# Mutating a nanobody against a bacterial glutaredoxin

The target, a bacterial glutaredoxin: MSTDATPQPIAVTLVHSPACHFCDDAEEALHELSAEYAIDVSVVYIDSPLGRTLVAVHRPAMNPLVLVDGAFFSSGRLPRKKLIKLLESRGARLATAGR

The starting nanobody: QVQLVETGGGLVQPGGSLRLSCTASGFDDYMPPMNWVRQAPGKGLEWLSRISYSGKYTKYADSVKGRFTISRDNAKNTLYLQMNSLQPDDTAVYFCARLYGAGGSGDIYASSWGQGTQVTVSS

The two are predicted to dock like this:
Amino acid sequence: MSTDATPQPIAVTLVHSPACHFCDDAEEALHELSAEYAIDVSVVYIDSPLGRTLVAVHRPAMNPLVLVDGAFFSSGRLPRKKLIKLLESRGARLATAGR
Amino acid sequence: QVQLVETGGGLVQPGGSLRLSCTASGFDDYMPPMNWVRQAPGKGLEWLSRISYSGKYTKYADSVKGRFTISRDNAKNTLYLQMNSLQPDDTAVYFCARLYGAGGSGDIYASSWGQGTQVTVSS
């Protein structure tokens, strides 16, 4: 713990695929949440070596696969309320400037 | 080891335009969501814009909305900032960065920074 250190963000990995019904929704959600929460979003294409490995490990029923800190979080439509609850529980909400 | 290199800065007259580029290397996949920030002389960092990984979603600070346009070309691992209607108070060093917390009035935290490119708007 140090007040001088950059806070460690929560890693969010989106495994993107072509013809992906829910990928635009997930991308938009993560874009919006990045302004309020300390999340570091990475994207992995499903056809890449890492993407193939992640699909093989997590075997998602639907696309996109979303991981939080490397652990399975969701597949298919991103559950925004569940994600917000997880981020809040880990103290990831960014402070707003005082007024 | 990610490297970000900004280019395209320079001297321009008020009302002029510049296009900044940021070339990324060292990412294993495509560039993640990216941001532009600037630092005017004697001032702190100011977040300007963020773009999602596909380029479909963008956000701008009120100070530049309507004048600046963020874009990306993932095939070239390059991020762009088109700056129009430049004014003297746009004078700053401009950085591309992988950030979190960007777009709020709070602190900006970076996982990667470029070296910056100087933009000077003067008659």

The site spans a target helix carrying D24, E27 and H31, a strand running through D40 to Y45, and nearby loops. Initially, the nanobody's CDR2 loop sits against the helix, CDR1 lies along the strand, and CDR3 reaches target D40, P7 and P9.

All structures and binding effects here are computed predictions, not measurements. Each variant is compared with the parent, the best design so far. Residues belong to the nanobody unless labelled as the target's.

## S52H + Y53N

What happens when neighboring CDR2 residues become histidine and asparagine?

Result: This variant is expected to be a much weaker binder. In the parent, S52 hydrogen-bonds to target E27, and Y53 rests against target L14, H16, E27 and V43. No reliable pose emerges, and either mutation could be responsible.

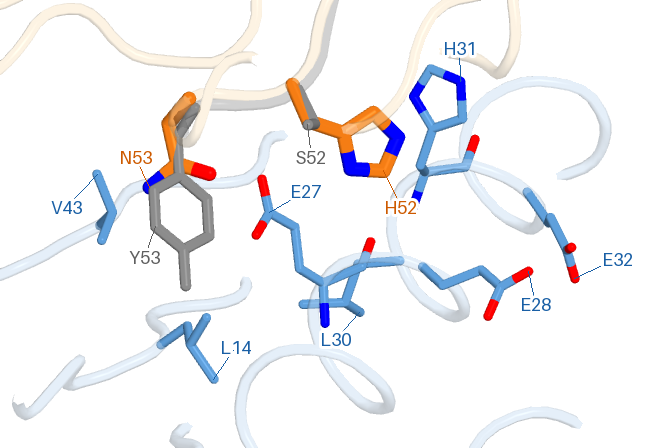
S52H + Y53N overlaid on the parent's pose near target L14, E27 and V43, with old side chains gray, new ones orange and target residues blue. Here and below, any dashes link polar atoms that lie close in one sampled model; some don't hold up in repeat predictions, and the text doesn't count them.

## D29E + P32T + Y57F

How do two CDR1 mutations combine with removing a CDR2 hydroxyl?

Result: Predicted binding is essentially unchanged. F57 keeps the tyrosine's contacts with target E27, E28 and H31, suggesting that the hydroxyl is dispensable. M31 gains a backbone hydrogen bond to target V43 and replaces Y30 against target Y45. The parent stays.

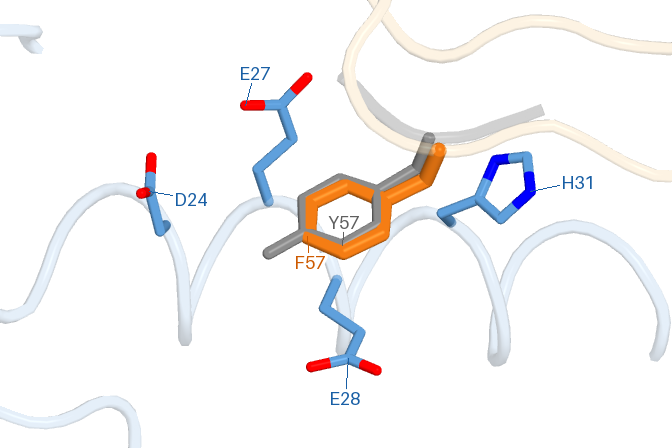
Y57F beside target E27, E28 and H31.

## Y53R + R98K

What about arginine at 53 and lysine at 98?

Result: A much weaker binder is expected, with no dependable pose. The parent's R98 forms a salt bridge with target D40 and a hydrogen bond to target S42. Lysine may struggle to do both, while position 53 loses its aromatic ring.

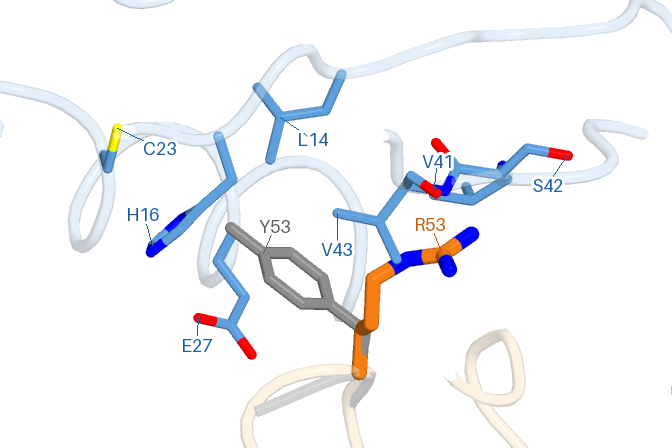
Y53R overlaid on the parent's pose near target H16, E27 and V43.

## D29K + Y100S + G106Y

What if a CDR1 charge reverses while CDR3 loses one tyrosine and gains another?

Result: The combination is expected to bind much more weakly and cannot be placed reliably. D29 and G106 only graze the target in the parent, whereas Y100 touches target P9 and A38 and hydrogen-bonds to the backbone of target P7. Losing that ring is a plausible cause.

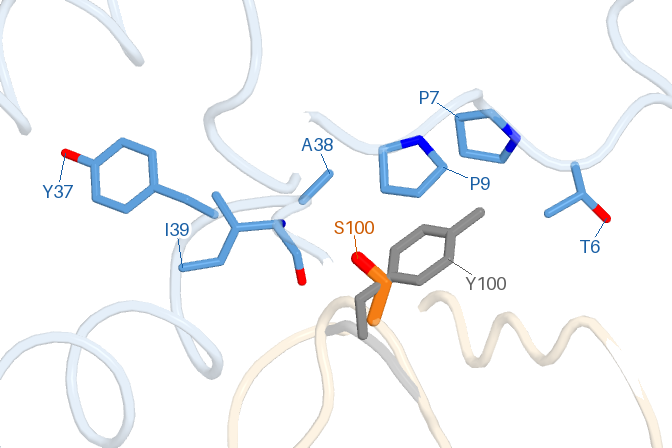
Y100S overlaid on the parent's pose near target P7, P9 and A38.

## Y53F + S105G + S111D

How does phenylalanine at 53 fare alongside two serine replacements?

Result: The prediction is a much weaker binder, of uncertain pose. S111 lies near target D40, so an aspartate there may be repelled, although this variant cannot separate the three mutations.

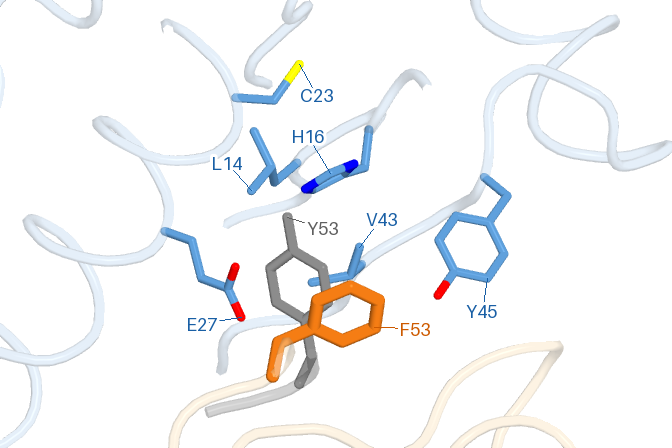
Y53F beside target H16, E27 and V43.

## M31I + A102F + D107E

What comes of mutating three residues that make little or no target contact?

Result: This variant is expected to be a stronger binder and becomes the parent. I31 makes a backbone-to-backbone hydrogen bond with target V43 and leans on target Y45, perhaps because branched isoleucine favors a strand-like shape. F102 reaches target R99, while E107 makes no lasting contact. The pose also shifts, bringing D29 against target L50, so no single mutation earns the credit.

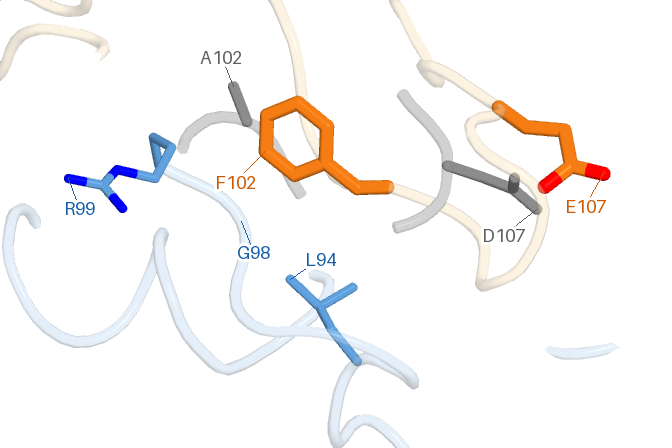
A102F + D107E near target L94, G98 and R99, with the old binder overlaid on the new pose.

## Y53W + Y57R + G103S

What do tryptophan and arginine in CDR2 do, together with serine in CDR3?

Result: Much weaker binding is predicted, without a trustworthy pose. Tryptophan may be too bulky for the space by target H16 and V43, and arginine removes the ring lying along the target helix. The parent's G103 only brushes target T96.

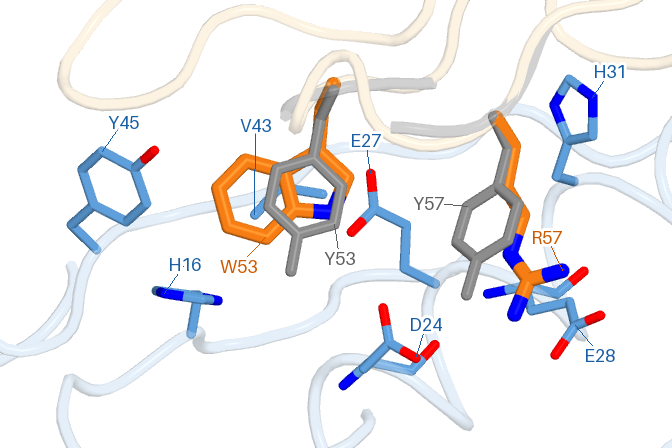
Y53W + Y57R overlaid on the parent's pose near target H16, E27 and H31.

## R50N + S54N

What if two polar CDR2 residues become asparagine?

Result: The pair is expected to make a much weaker binder. N50 still hydrogen-bonds to target H31, but loses arginine's packing there and its bond to target R99. Both N54 and the unchanged S52 lose their hydrogen bonds to target E27, suggesting that this polar network matters.

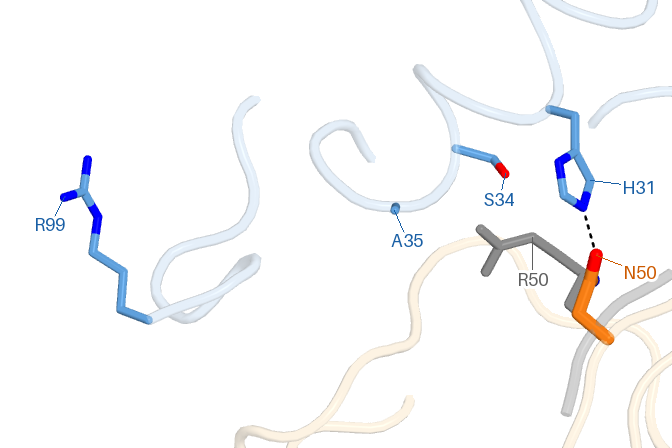
R50N beside target H31, S34 and R99.

## Y30V + Y53F + Y109L

How does the nanobody respond when three tyrosines become nonpolar residues?

Result: It is expected to be a stronger binder, and all three mutations carry forward. F53 gives up the hydrogen bond to target H16 and contact with target L14, but packs against target H16, E27, V43 and now Y45. L109 settles against target T6 and P7, while V30 retains only target S42. Y53F also appeared with S105G + S111D, so its companions or the parent evidently matter.

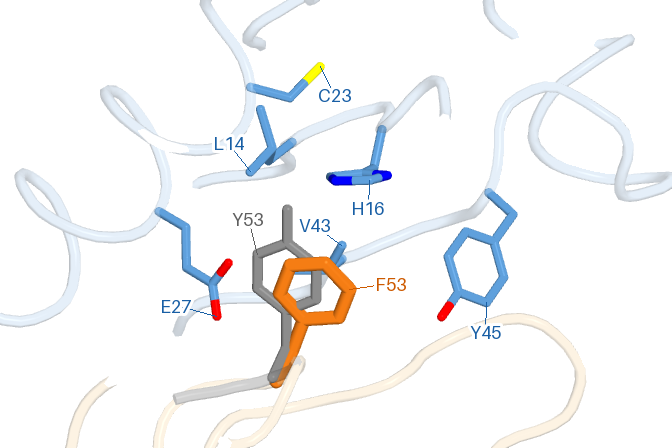
Y53F among target H16, E27, V43 and Y45.

## P32A + F53L

What about alanine at 32 with leucine at 53?

Result: A much weaker binder is predicted. L53 keeps target E27 and V43 but loses target H16 and Y45, whose rings probably suit an aromatic partner. Position 32 hardly meets the target in either form.

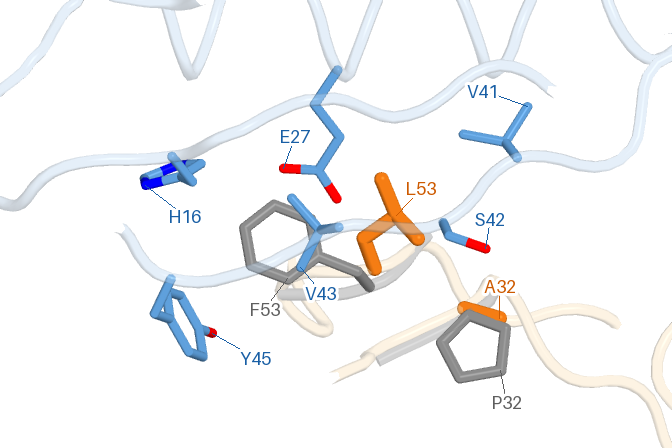
P32A + F53L near target H16, V41, V43 and Y45.

## S105G + G106A

What do two small, adjacent CDR3 mutations do?

Result: They are expected to give a stronger binder, which becomes the parent. Neither position had a stable contact before, but G105 now forms a backbone hydrogen bond with target A97, and F102 rests on target S34 and A35. A106 only skims target A95, so the benefit may come from loop shape.

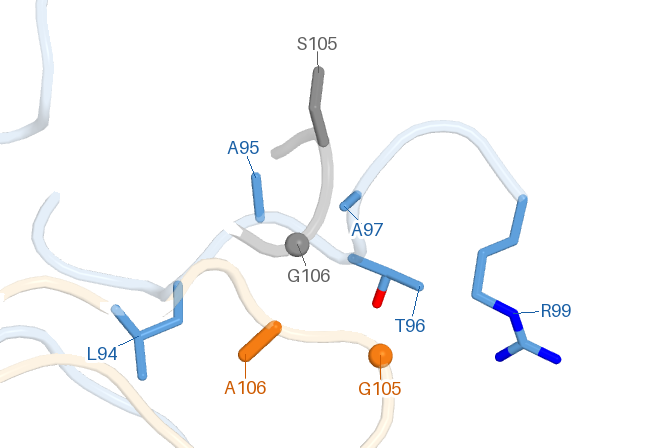
S105G + G106A near target A95, T96 and A97, with the old binder overlaid on the new pose.

## V30Y + F53Y + Y100D

What if two original tyrosines return and Y100 becomes aspartate?

Result: This variant is expected to be a much weaker binder. It adopts a different pose, with Y30 moving to target H16 and Y53 to target A19 and D24. D100 pairs with the backbone of target V43, leaving the tyrosine's place by target P9, A38 and D40, possibly because the two aspartates repel.

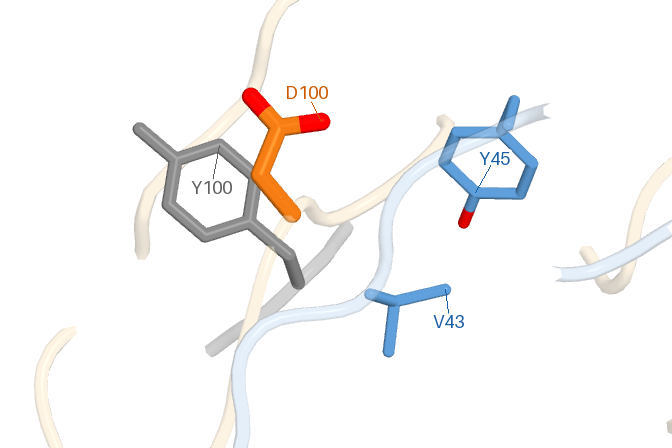
Y100D near target V43 and Y45, with the old binder overlaid on the new pose.

## Y57V + F102T

How do small branched side chains compare with rings at 57 and 102?

Result: Binding is predicted to be much weaker. V57 no longer reaches target E27, T102 loses target S34, and S111 drops its hydrogen bond to target D40. The smaller residues probably cover the helix less well.

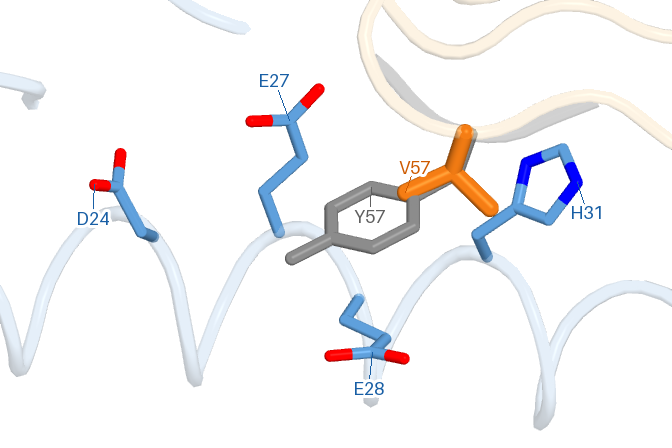
Y57V beside target E27, E28 and H31.

## R50Q + Y57K

What happens when a positive charge moves from position 50 to 57?

Result: The expectation is a much weaker binder, with no convincing pose. In the parent, R50 and Y57 both lie against target H31, and R50 hydrogen-bonds to target S34. Any attraction between lysine and the helix's glutamates apparently fails to compensate for replacing them.

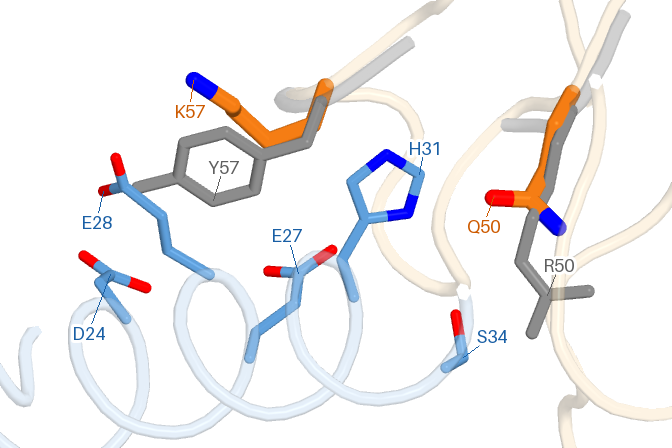
R50Q + Y57K near target E27, E28, H31 and S34.

## I31F + S111Y

What about adding two rings along the target strand?

Result: This design is expected to be a much weaker binder, and its placement is unresolved. The parent's I31 touches target Y45, and its small S111 hydrogen-bonds to target D40. Tyrosine may crowd the latter spot, though F31 could contribute.

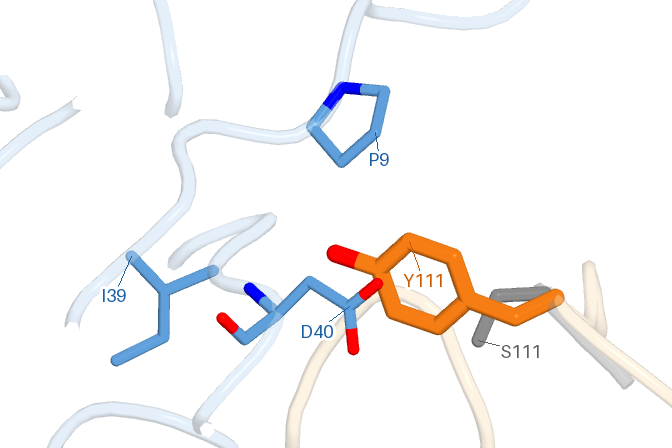
S111Y overlaid on the parent's pose near target P9, I39 and D40.

## P33S + Y100N

How do small polar residues fare at 33 and 100?

Result: A weaker binder is expected. S33 trades proline's packing against target V41 for hydrogen bonds, while N100 keeps target P9 and A38 but loses target D40. F53 also slips off target H16 and Y45, so lost packing may outweigh the new contacts.

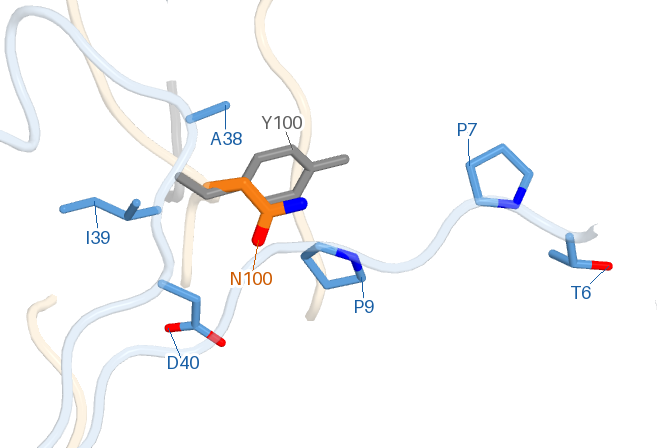
Y100N beside target P9, A38 and D40.

## S52T + F53Y + Y100D

What if F53Y + Y100D comes with threonine at 52?

Result: Again, the variant is expected to be a much weaker binder. The pose changes, with T52 and Y53 leaving target E27 for target D24, and D100 bonding to the backbone of target V43. Since Y53 fits the original pose, Y100D is the likelier cause, though it is never tested alone.

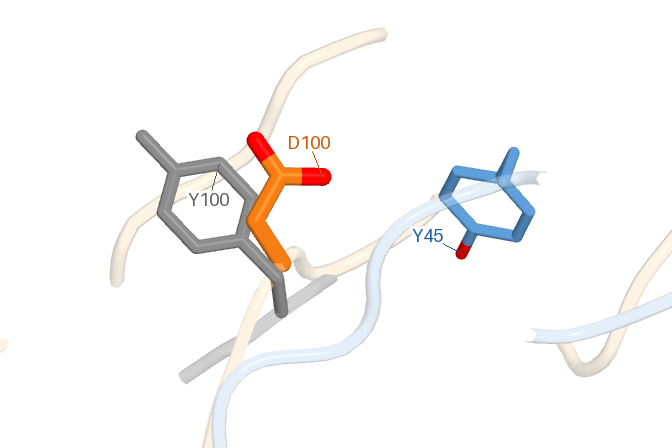
Y100D near target Y45, with the old binder overlaid on the new pose.

## I31W + K56H

What do tryptophan at 31 and histidine at 56 bring?

Result: Together they are expected to make a weaker binder. W31 preserves isoleucine's contacts and adds packing against target V43. H56, shorter than lysine and mostly uncharged, loses the salt bridge to target D24, which may explain the decline.

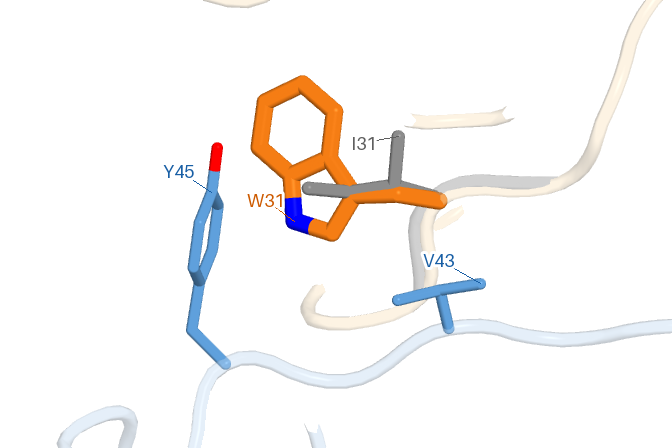
I31W beside target V43 and Y45.

## What this target wants from a binder

The best design combines M31I + A102F + D107E, Y30V + Y53F + Y109L and S105G + G106A. It is expected to be a much stronger binder than the starting nanobody, and its interface is predicted with confidence.

Its sequence: QVQLVETGGGLVQPGGSLRLSCTASGFDDVIPPMNWVRQAPGKGLEWLSRISFSGKYTKYADSVKGRFTISRDNAKNTLYLQMNSLQPDDTAVYFCARLYGFGGGAEILASSWGQGTQVTVSS

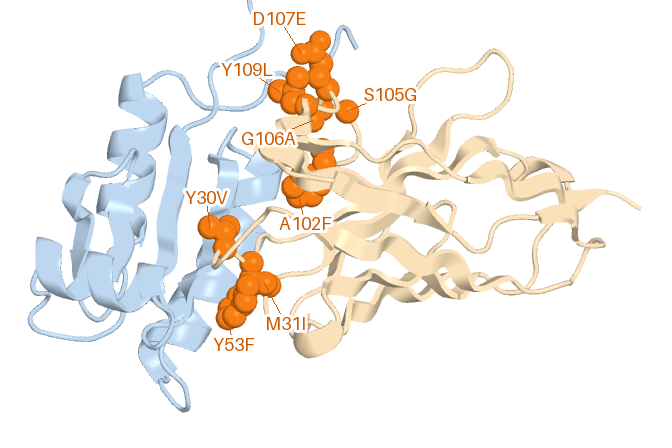
The final complex, with the target pale blue, the binder pale orange and side chains that differ from the start as orange spheres.

Along the helix, the predictions favor small hydrogen-bond donors, S52 and S54, for target E27, a positive K56 for target D24, and the long R50 for target H31 and S34. Aromatic rings at 53, 57 and 102 supply the surrounding packing.

Along the strand, they favor I31 pairing its backbone with target V43, P33 against target V41, and R98 with a small, polar S111 at target D40. In the loops, the ring of Y100 covers target P9 and A38, and flexible G105 meets the backbone of target A97.

The predictions disfavor removing those rings, disrupting the bonds to target D24 and E27, adding bulk at 111, or placing acidic residues near target D40. Because every variant combines mutations, these preferences for individual positions remain inferences.